The target was a phage ABA sandwich domain-containing protein from Burkholderiales.

Target sequence: MNDRMLLEAAARAAGIVGTYDEPIPGICGIYEPVIGGADCPWNPLANDGQALRLAVKLHIQISIYKESATVWAHTPELLGYGSGGCPSYQAHSLISEPFGGDPNAATRRAIVRAAAAMGSKSNRS

Starting minibinder: GSEEELRKLREKLKKVSDNIEEYEKEIPPEVLESKEFKELVEAIKQGAPPEEIERKANKVIKNNPFLPPNLLLDFVQSFIVFIPLIKALQ

Computed backbone of the complex, before any changes:
């Protein structure tokens, strides 16, 4: 899934309204429809604060494994209750990102991919 | 020297092996015996790329909704570290 598709799906999960654009080379993301104003794209792949707020909003759990230089992200999803009222959970997706020399970028990407997985499965009734 | 390096490797191997054993005690036996879990472990042993390990880990979670995801992840990461240590001592 390319970065545009990831950002569009993550925006759907997060309730971010806008369209993907790259009006200046290298400055890209989801832009809200603003008339006559300055725009800042929503792009949690490139913005630490936006990634953090995305993870908090969607309850994305992050596990950082220093020895294998890997970060994982996932969300629990309540499926229902079994006999005796015990809750049953299933993760939407388990996402892994190697650090690749930039653990912060890997973490942002893991968060966005986990959010994108939620946006691809979201019920929008 | 090289004896000191071997001692450090053996100490690390024991620590990682102990962690794996502790996680295995917490994983339900039906998960440990499942096809998807065995395929995940085999992929790690074969040095599969991260995207294959991710896919196989997802199969385990999908088929075992009561398995805490963090338990599986901690096991997987310990096992990924374990394999190179074993090879380095052989």

All structures and effects on binding described here were computed, not measured.

The first mutant changed the binder's glutamate 54 to aspartate, and computed binding fell sharply. From helix 4, Glu54 had lain against the target's Trp72 and Ile95, hydrogen-bonded to both the backbone and side chain of Ser96, and formed a salt bridge with Arg113. The mutant could not be placed reliably on the target. Aspartate keeps the charge but is one carbon shorter, so it probably could not reach these partners. The starting design remained the reference.

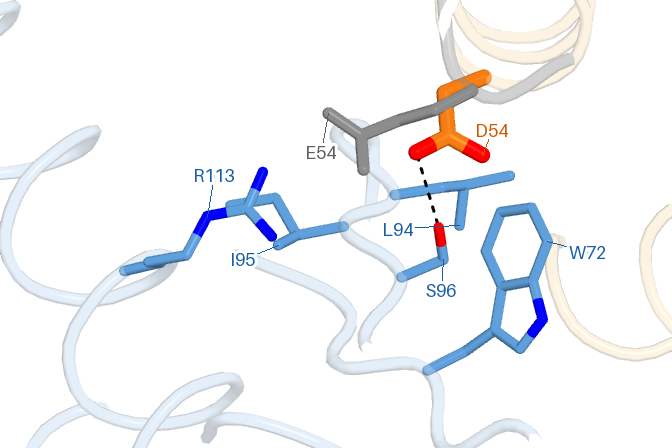
Glutamate 54 to aspartate near the target's Trp72, Ser96 and Arg113, with the old side chain in gray, the new one in orange and target residues in blue. Dashes in these pictures mark polar contacts in a single prediction; the description keeps to bonds found in a majority of the models.

Swapping asparagine 70 to lysine, in helix 5, was predicted to be helpful. Asn70 had hydrogen-bonded to the target's His74, whereas the longer lysine rested against the target's Ser63. That exchange does not clearly explain the gain. This mutant became the reference.

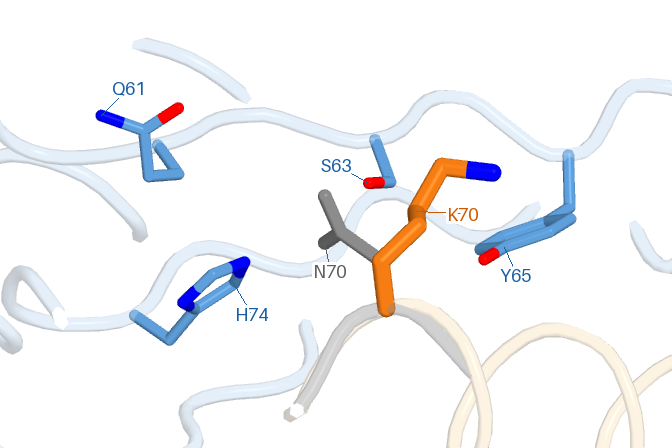
Asparagine 70 to lysine near the target's Ser63 and His74.

Glutamate 54 to leucine, together with leucine 72 to phenylalanine, was predicted to be very harmful, and both were dropped. No dependable binding arrangement emerged. Leucine cannot make the hydrogen bonds or salt bridge of Glu54, a likely cause, although added bulk at the binder's position 72, which had only grazed the target's Leu94, may have contributed.

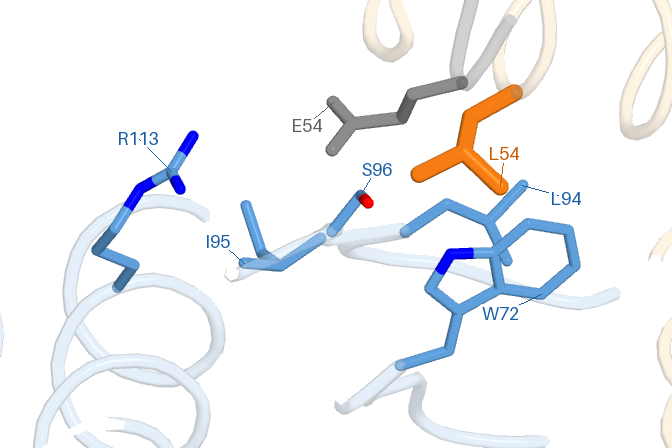
Glutamate 54 to leucine near the target's Trp72, Ile95 and Arg113.

With glutamate 54 to asparagine, computed binding went far down, and the reference stood. Asn54 merely brushed the target's Trp72, Leu94, Ile95 and Ser96, with no hydrogen bond or salt bridge. Being both shorter and neutral, it apparently lacked the reach and the charge for this site.

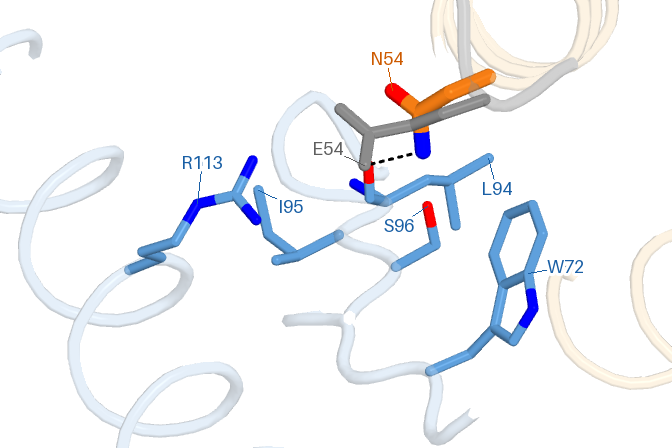
Glutamate 54 to asparagine near the target's Trp72, Ser96 and Arg113.

Changing glutamate 54 to glutamine was predicted to be harmful, and the swap was not kept. Glutamine matches glutamate in length, and it lay against the target's Trp72, Leu94, Ile95 and Ser96 while retaining the hydrogen bond to the Ser96 backbone. The bond to the Ser96 side chain and the Arg113 salt bridge were gone. Since this loss was milder than with aspartate or asparagine, length seemed to preserve part of the fit, with the charged tip supplying the rest.

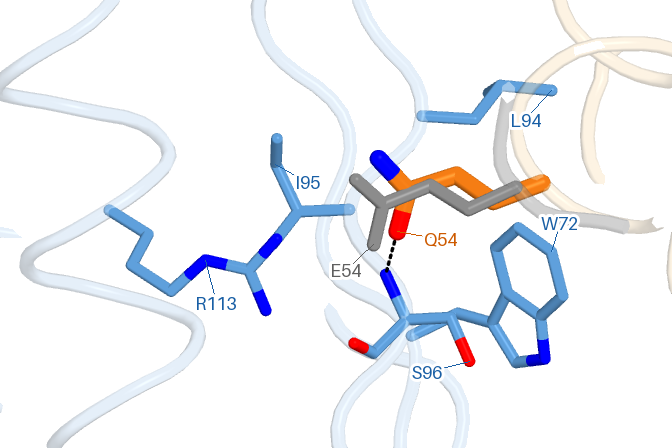
Glutamate 54 to glutamine near the target's Ile95, Ser96 and Arg113.

The next mutant combined glutamate 54 to aspartate with leucine 73 to phenylalanine. Computed binding dropped steeply, and neither swap was retained. Leu73, in helix 5, had nestled against the target's Tyr65 and Trp72, but the mutant's position on the target was uncertain. Aspartate alone had already had this effect, so little could be learned about phenylalanine.

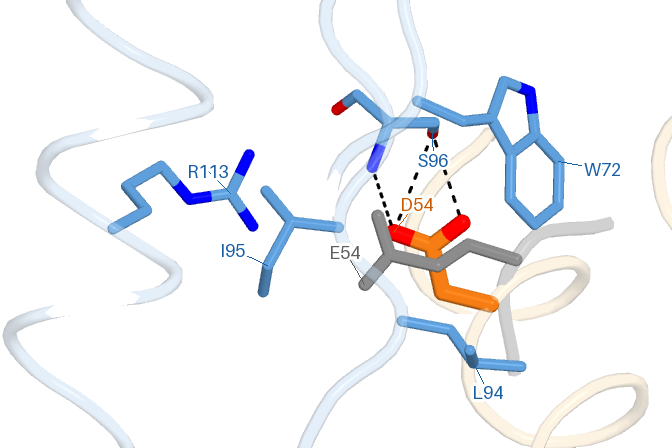
Glutamate 54 to aspartate near the target's Trp72, Leu94 and Arg113.

Pairing glutamate 54 to glutamine with proline 65 to methionine was predicted to be severely harmful, leaving the reference unchanged. No reliable complex was obtained. The binder's Pro65 had made no lasting contact with the target, yet the pair fared worse than glutamine alone. Removing a rigid proline may have loosened its loop when the interface was already weakened.

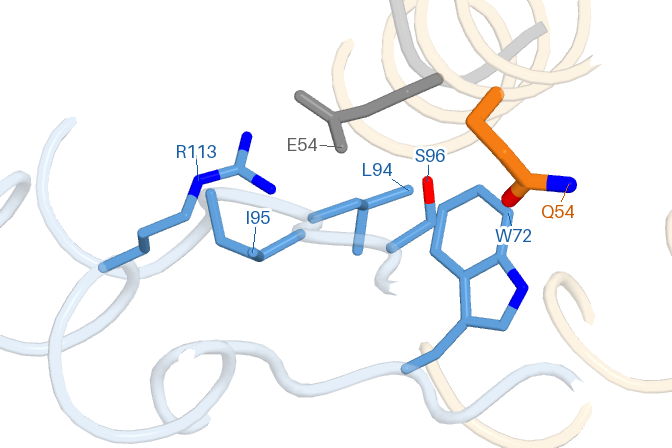
Glutamate 54 to glutamine near the target's Ser96 and Arg113, with the mutant superimposed on the earlier design's pose.

Computed binding went down heavily for glutamate 54 to methionine plus glutamine 77 to isoleucine, and the pair was discarded. Gln77, in helix 5, had leaned on the target's Tyr65 and hydrogen-bonded to its Ser68. Both swaps removed hydrogen-bonding groups, and the mutant had no trustworthy placement. The earlier results made position 54 the likelier culprit.

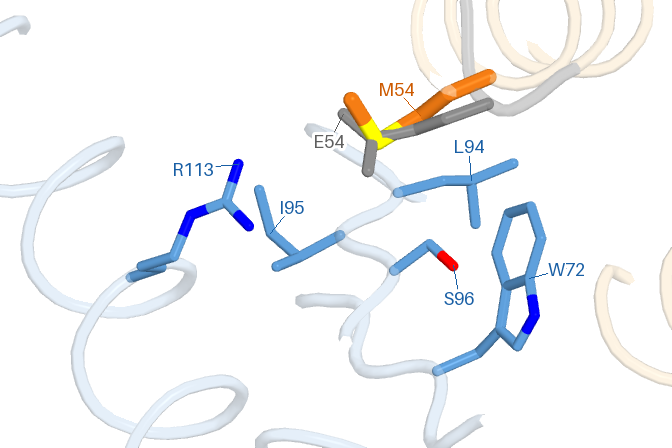
Glutamate 54 to methionine near the target's Trp72, Ile95 and Arg113.

Proline 50 to glutamine, with glutamine 77 to methionine, raised computed binding. In helix 4, Pro50 had touched the target's Pro98, while Gln50 lay against Ser96 and hydrogen-bonded to it, something a proline side chain cannot do. Met77 gave up the bond to the target's Ser68 but spread across Tyr65, Thr70 and Trp72, a largely aromatic surface suited to a flexible, nonpolar chain. The binder's Val81 lost touch with the target's Glu67. Either swap could have produced the gain, and both entered the reference.

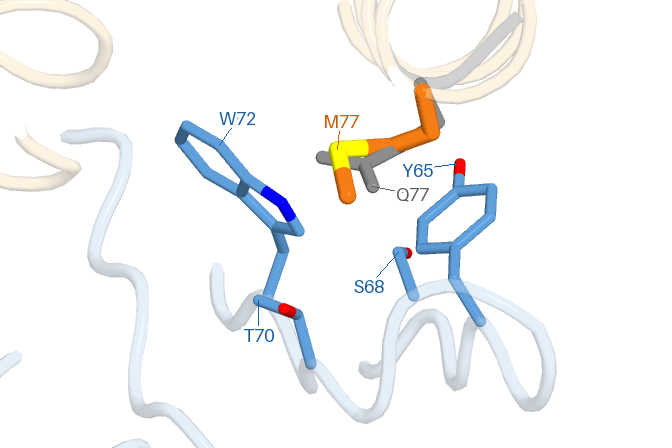
Glutamine 77 to methionine near the target's Tyr65, Ser68, Thr70 and Trp72.

A mutant carrying asparagine 19 to arginine and methionine 77 to glutamine was predicted to be helpful and became the new reference. Asn19, in helix 1, had had no stable partner on the target. The long, positive arginine formed a salt bridge with the target's Glu67, replacing the one from the binder's Lys12. The restored Gln77 regained its hydrogen bond to Ser68 and lay against Tyr65 and Trp72. The binder's Val81 again met the target's Glu67, and Gln50 reached its Pro98. Methionine was evidently dispensable, though the credit could not be divided between the swaps.

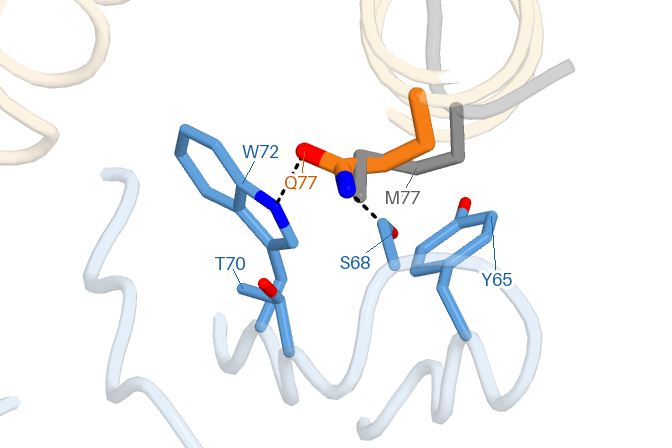
Methionine 77 to glutamine near the target's Tyr65, Ser68 and Trp72.

Isoleucine 61 to asparagine and phenylalanine 82 to alanine were together predicted to be harmless, but with no clear gain they were not adopted. Ile61, in helix 4, had covered the target's His92 and Leu94, and asparagine kept only Leu94. Position 82 had no persistent target contact before or after. The binder's Pro69 also left His92, while its Pro65 gained a backbone hydrogen bond with the target's Tyr89, and its Lys70 and Gln77 picked up the target's Ser63 and Thr70, respectively. These shifts may have balanced out.

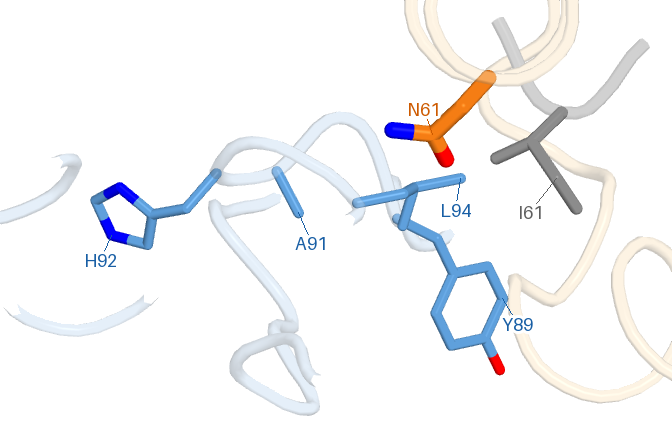
Isoleucine 61 to asparagine near the target's His92 and Leu94.

Computed binding was about level after phenylalanine 66 to glycine and leucine 73 to isoleucine, so the reference stayed. The loop residue Phe66 had rested on the target's Pro87, whereas glycine only skimmed Tyr89. Ile73 held on to the target's Tyr65 and Trp72 and added Leu94. The binder's Gln77 gained the target's Thr70, but Pro69 lost His92 and Asp74 lost a backbone hydrogen bond to Tyr65. The Phe66 ring thus seemed expendable, at least alongside another branched, nonpolar residue at 73.

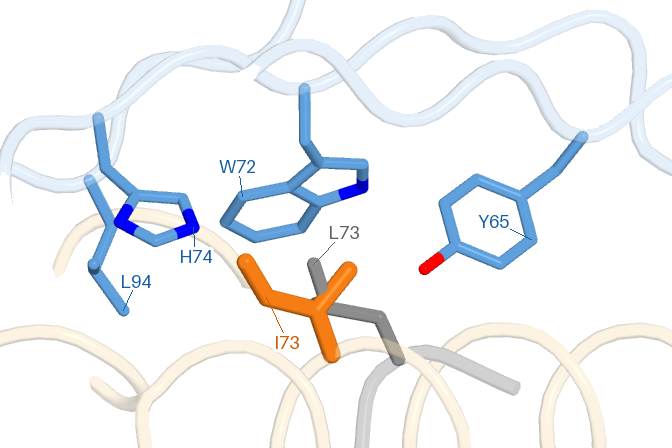
Leucine 73 to isoleucine near the target's Tyr65, Trp72 and Leu94.

Proline 65 to phenylalanine with phenylalanine 66 to tryptophan was predicted to be harmful and was set aside. Pro65 had been only just in touch with the target's Tyr89. Phe65 made a backbone hydrogen bond to that residue and pressed against Ser88, but Trp66 hardly met Pro87 or Tyr89. The binder's Ile61 came away from the target's Leu94, and Pro69 moved from His74 and His92 to Tyr89. The bulkier loop may have displaced its neighbours, a cost that new contacts, including the binder's Leu73 with Leu94, did not appear to repay.

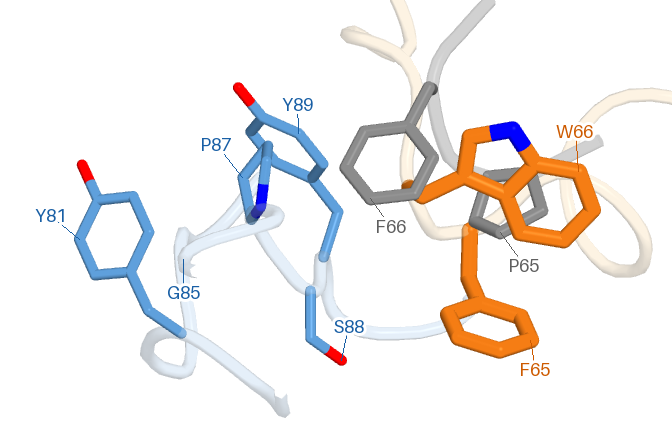
Proline 65 to phenylalanine and phenylalanine 66 to tryptophan near the target's Pro87, Ser88 and Tyr89.

Arginine 19 to leucine, combined with glutamate 54 to lysine, sent computed binding far down, and both were rejected. The mutant had no convincing placement. Leucine could not maintain the salt bridge to the target's Glu67, and lysine would bring a positive charge toward the target's Arg113, probably repelling it.

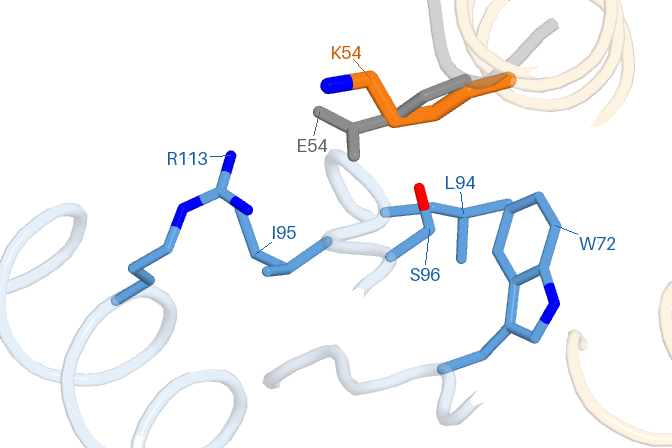
Glutamate 54 to lysine near the target's Ser96 and Arg113.

On its own, glutamine 77 to tryptophan was predicted to be very harmful and was not carried forward. The ring lay against the target's Tyr65 and Glu67, without glutamine's Trp72 contact or Ser68 hydrogen bond. The binder's Arg19 also lost its salt bridge to Glu67, and Gln50 parted from the target's Pro98. Because methionine had been accommodated without the Ser68 bond, bulk and rigidity were the likelier problem.

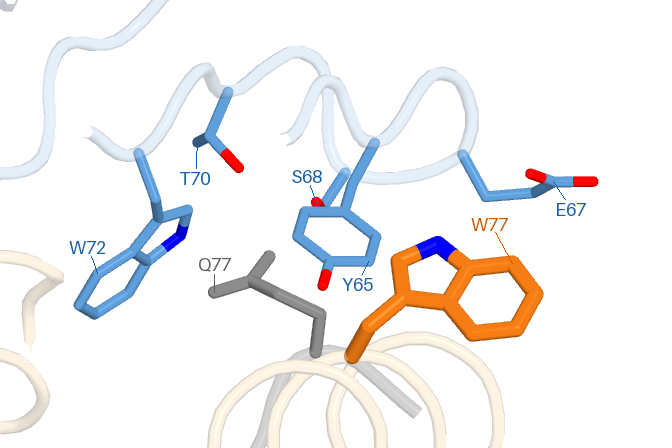
Glutamine 77 to tryptophan near the target's Tyr65, Glu67, Ser68 and Trp72.

Glutamine 50 to threonine plus glutamate 54 to threonine lowered computed binding greatly, and the reference held. Thr50 scarcely reached the target's Ser96. Thr54 still touched Trp72 and hydrogen-bonded to the Ser96 side chain, but lost Ile95, the Ser96 backbone and Arg113. Helix 5 also gave up contacts with the target's Tyr65 and His92. Threonine was probably too short for this patch, and it had no charge to offer Arg113.

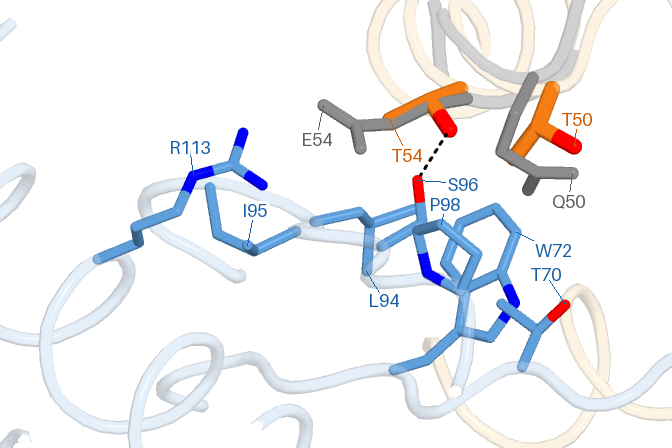
Glutamate 54 to threonine and glutamine 50 to threonine near the target's Trp72, Ser96, Pro98 and Arg113.

For glutamate 54 to lysine with asparagine 58 to methionine, the prediction was strongly harmful, and neither was kept. Asn58, in helix 4, had lain against the target's Leu94 and hydrogen-bonded to its backbone, a bond that methionine is poorly equipped to make. No reliable complex emerged, but the charge reversal at 54 could have accounted for that by itself.

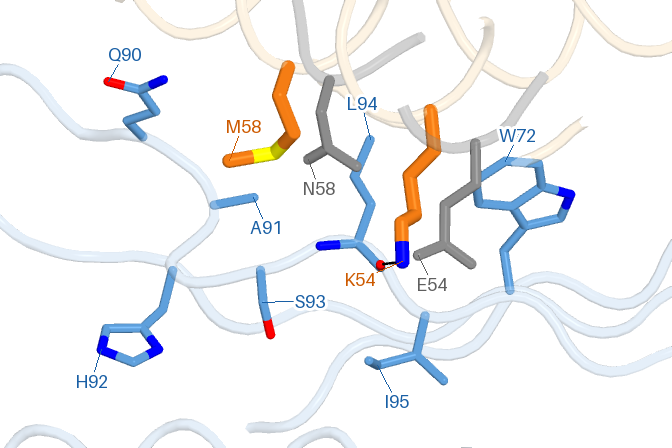
Glutamate 54 to lysine and asparagine 58 to methionine near the target's Trp72, Leu94 and Ile95.

The best design overall carried asparagine 19 to arginine, proline 50 to glutamine and asparagine 70 to lysine. Its computed binding was far above that of the starting design, and its interface was predicted with confidence.

Final sequence: GSEEELRKLREKLKKVSDRIEEYEKEIPPEVLESKEFKELVEAIKQGAPQEEIERKANKVIKNNPFLPPKLLLDFVQSFIVFIPLIKALQ

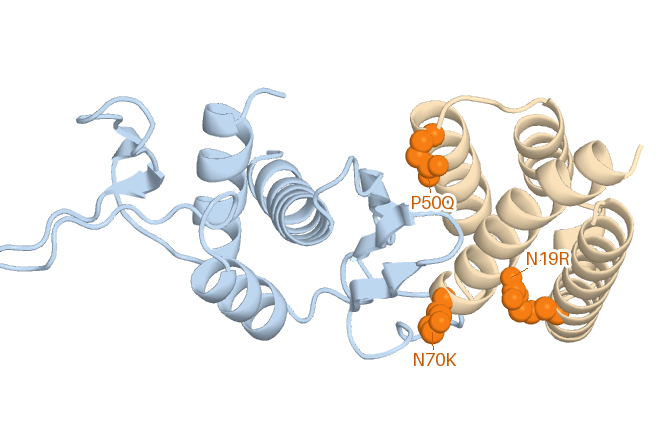
The whole final complex, with the target in pale blue, the binder in pale orange and the side chains that differ from the start as orange spheres.

Above all, the predictions favored glutamate at binder position 54, with the length to lie along the target's Trp72 and Ile95 and the charged tip to engage Ser96 and Arg113. Every mutant that replaced it fared worse, whether the side chain was shorter, neutral or positive. Nearby, the best design used Gln50 to hydrogen-bond to the target's Ser96 and Asn58 to bond to the Leu94 backbone, though neither was tested alone.

On helix 5, the predictions favored a branched, nonpolar residue at 73 against the target's Tyr65 and Trp72, and a slender, flexible one such as glutamine at 77. Lysine was preferred to asparagine at 70, although it had no steady contact in the final complex. Arg19, introduced as one of a pair, supplied a positive partner for the target's Glu67. Binder positions 61, 66 and 82 accepted smaller or more polar residues in the combinations tried. The changes to avoid, by these predictions, were any replacement of Glu54, tryptophan at 77, and enlarging loop positions 65 and 66 together with aromatic rings.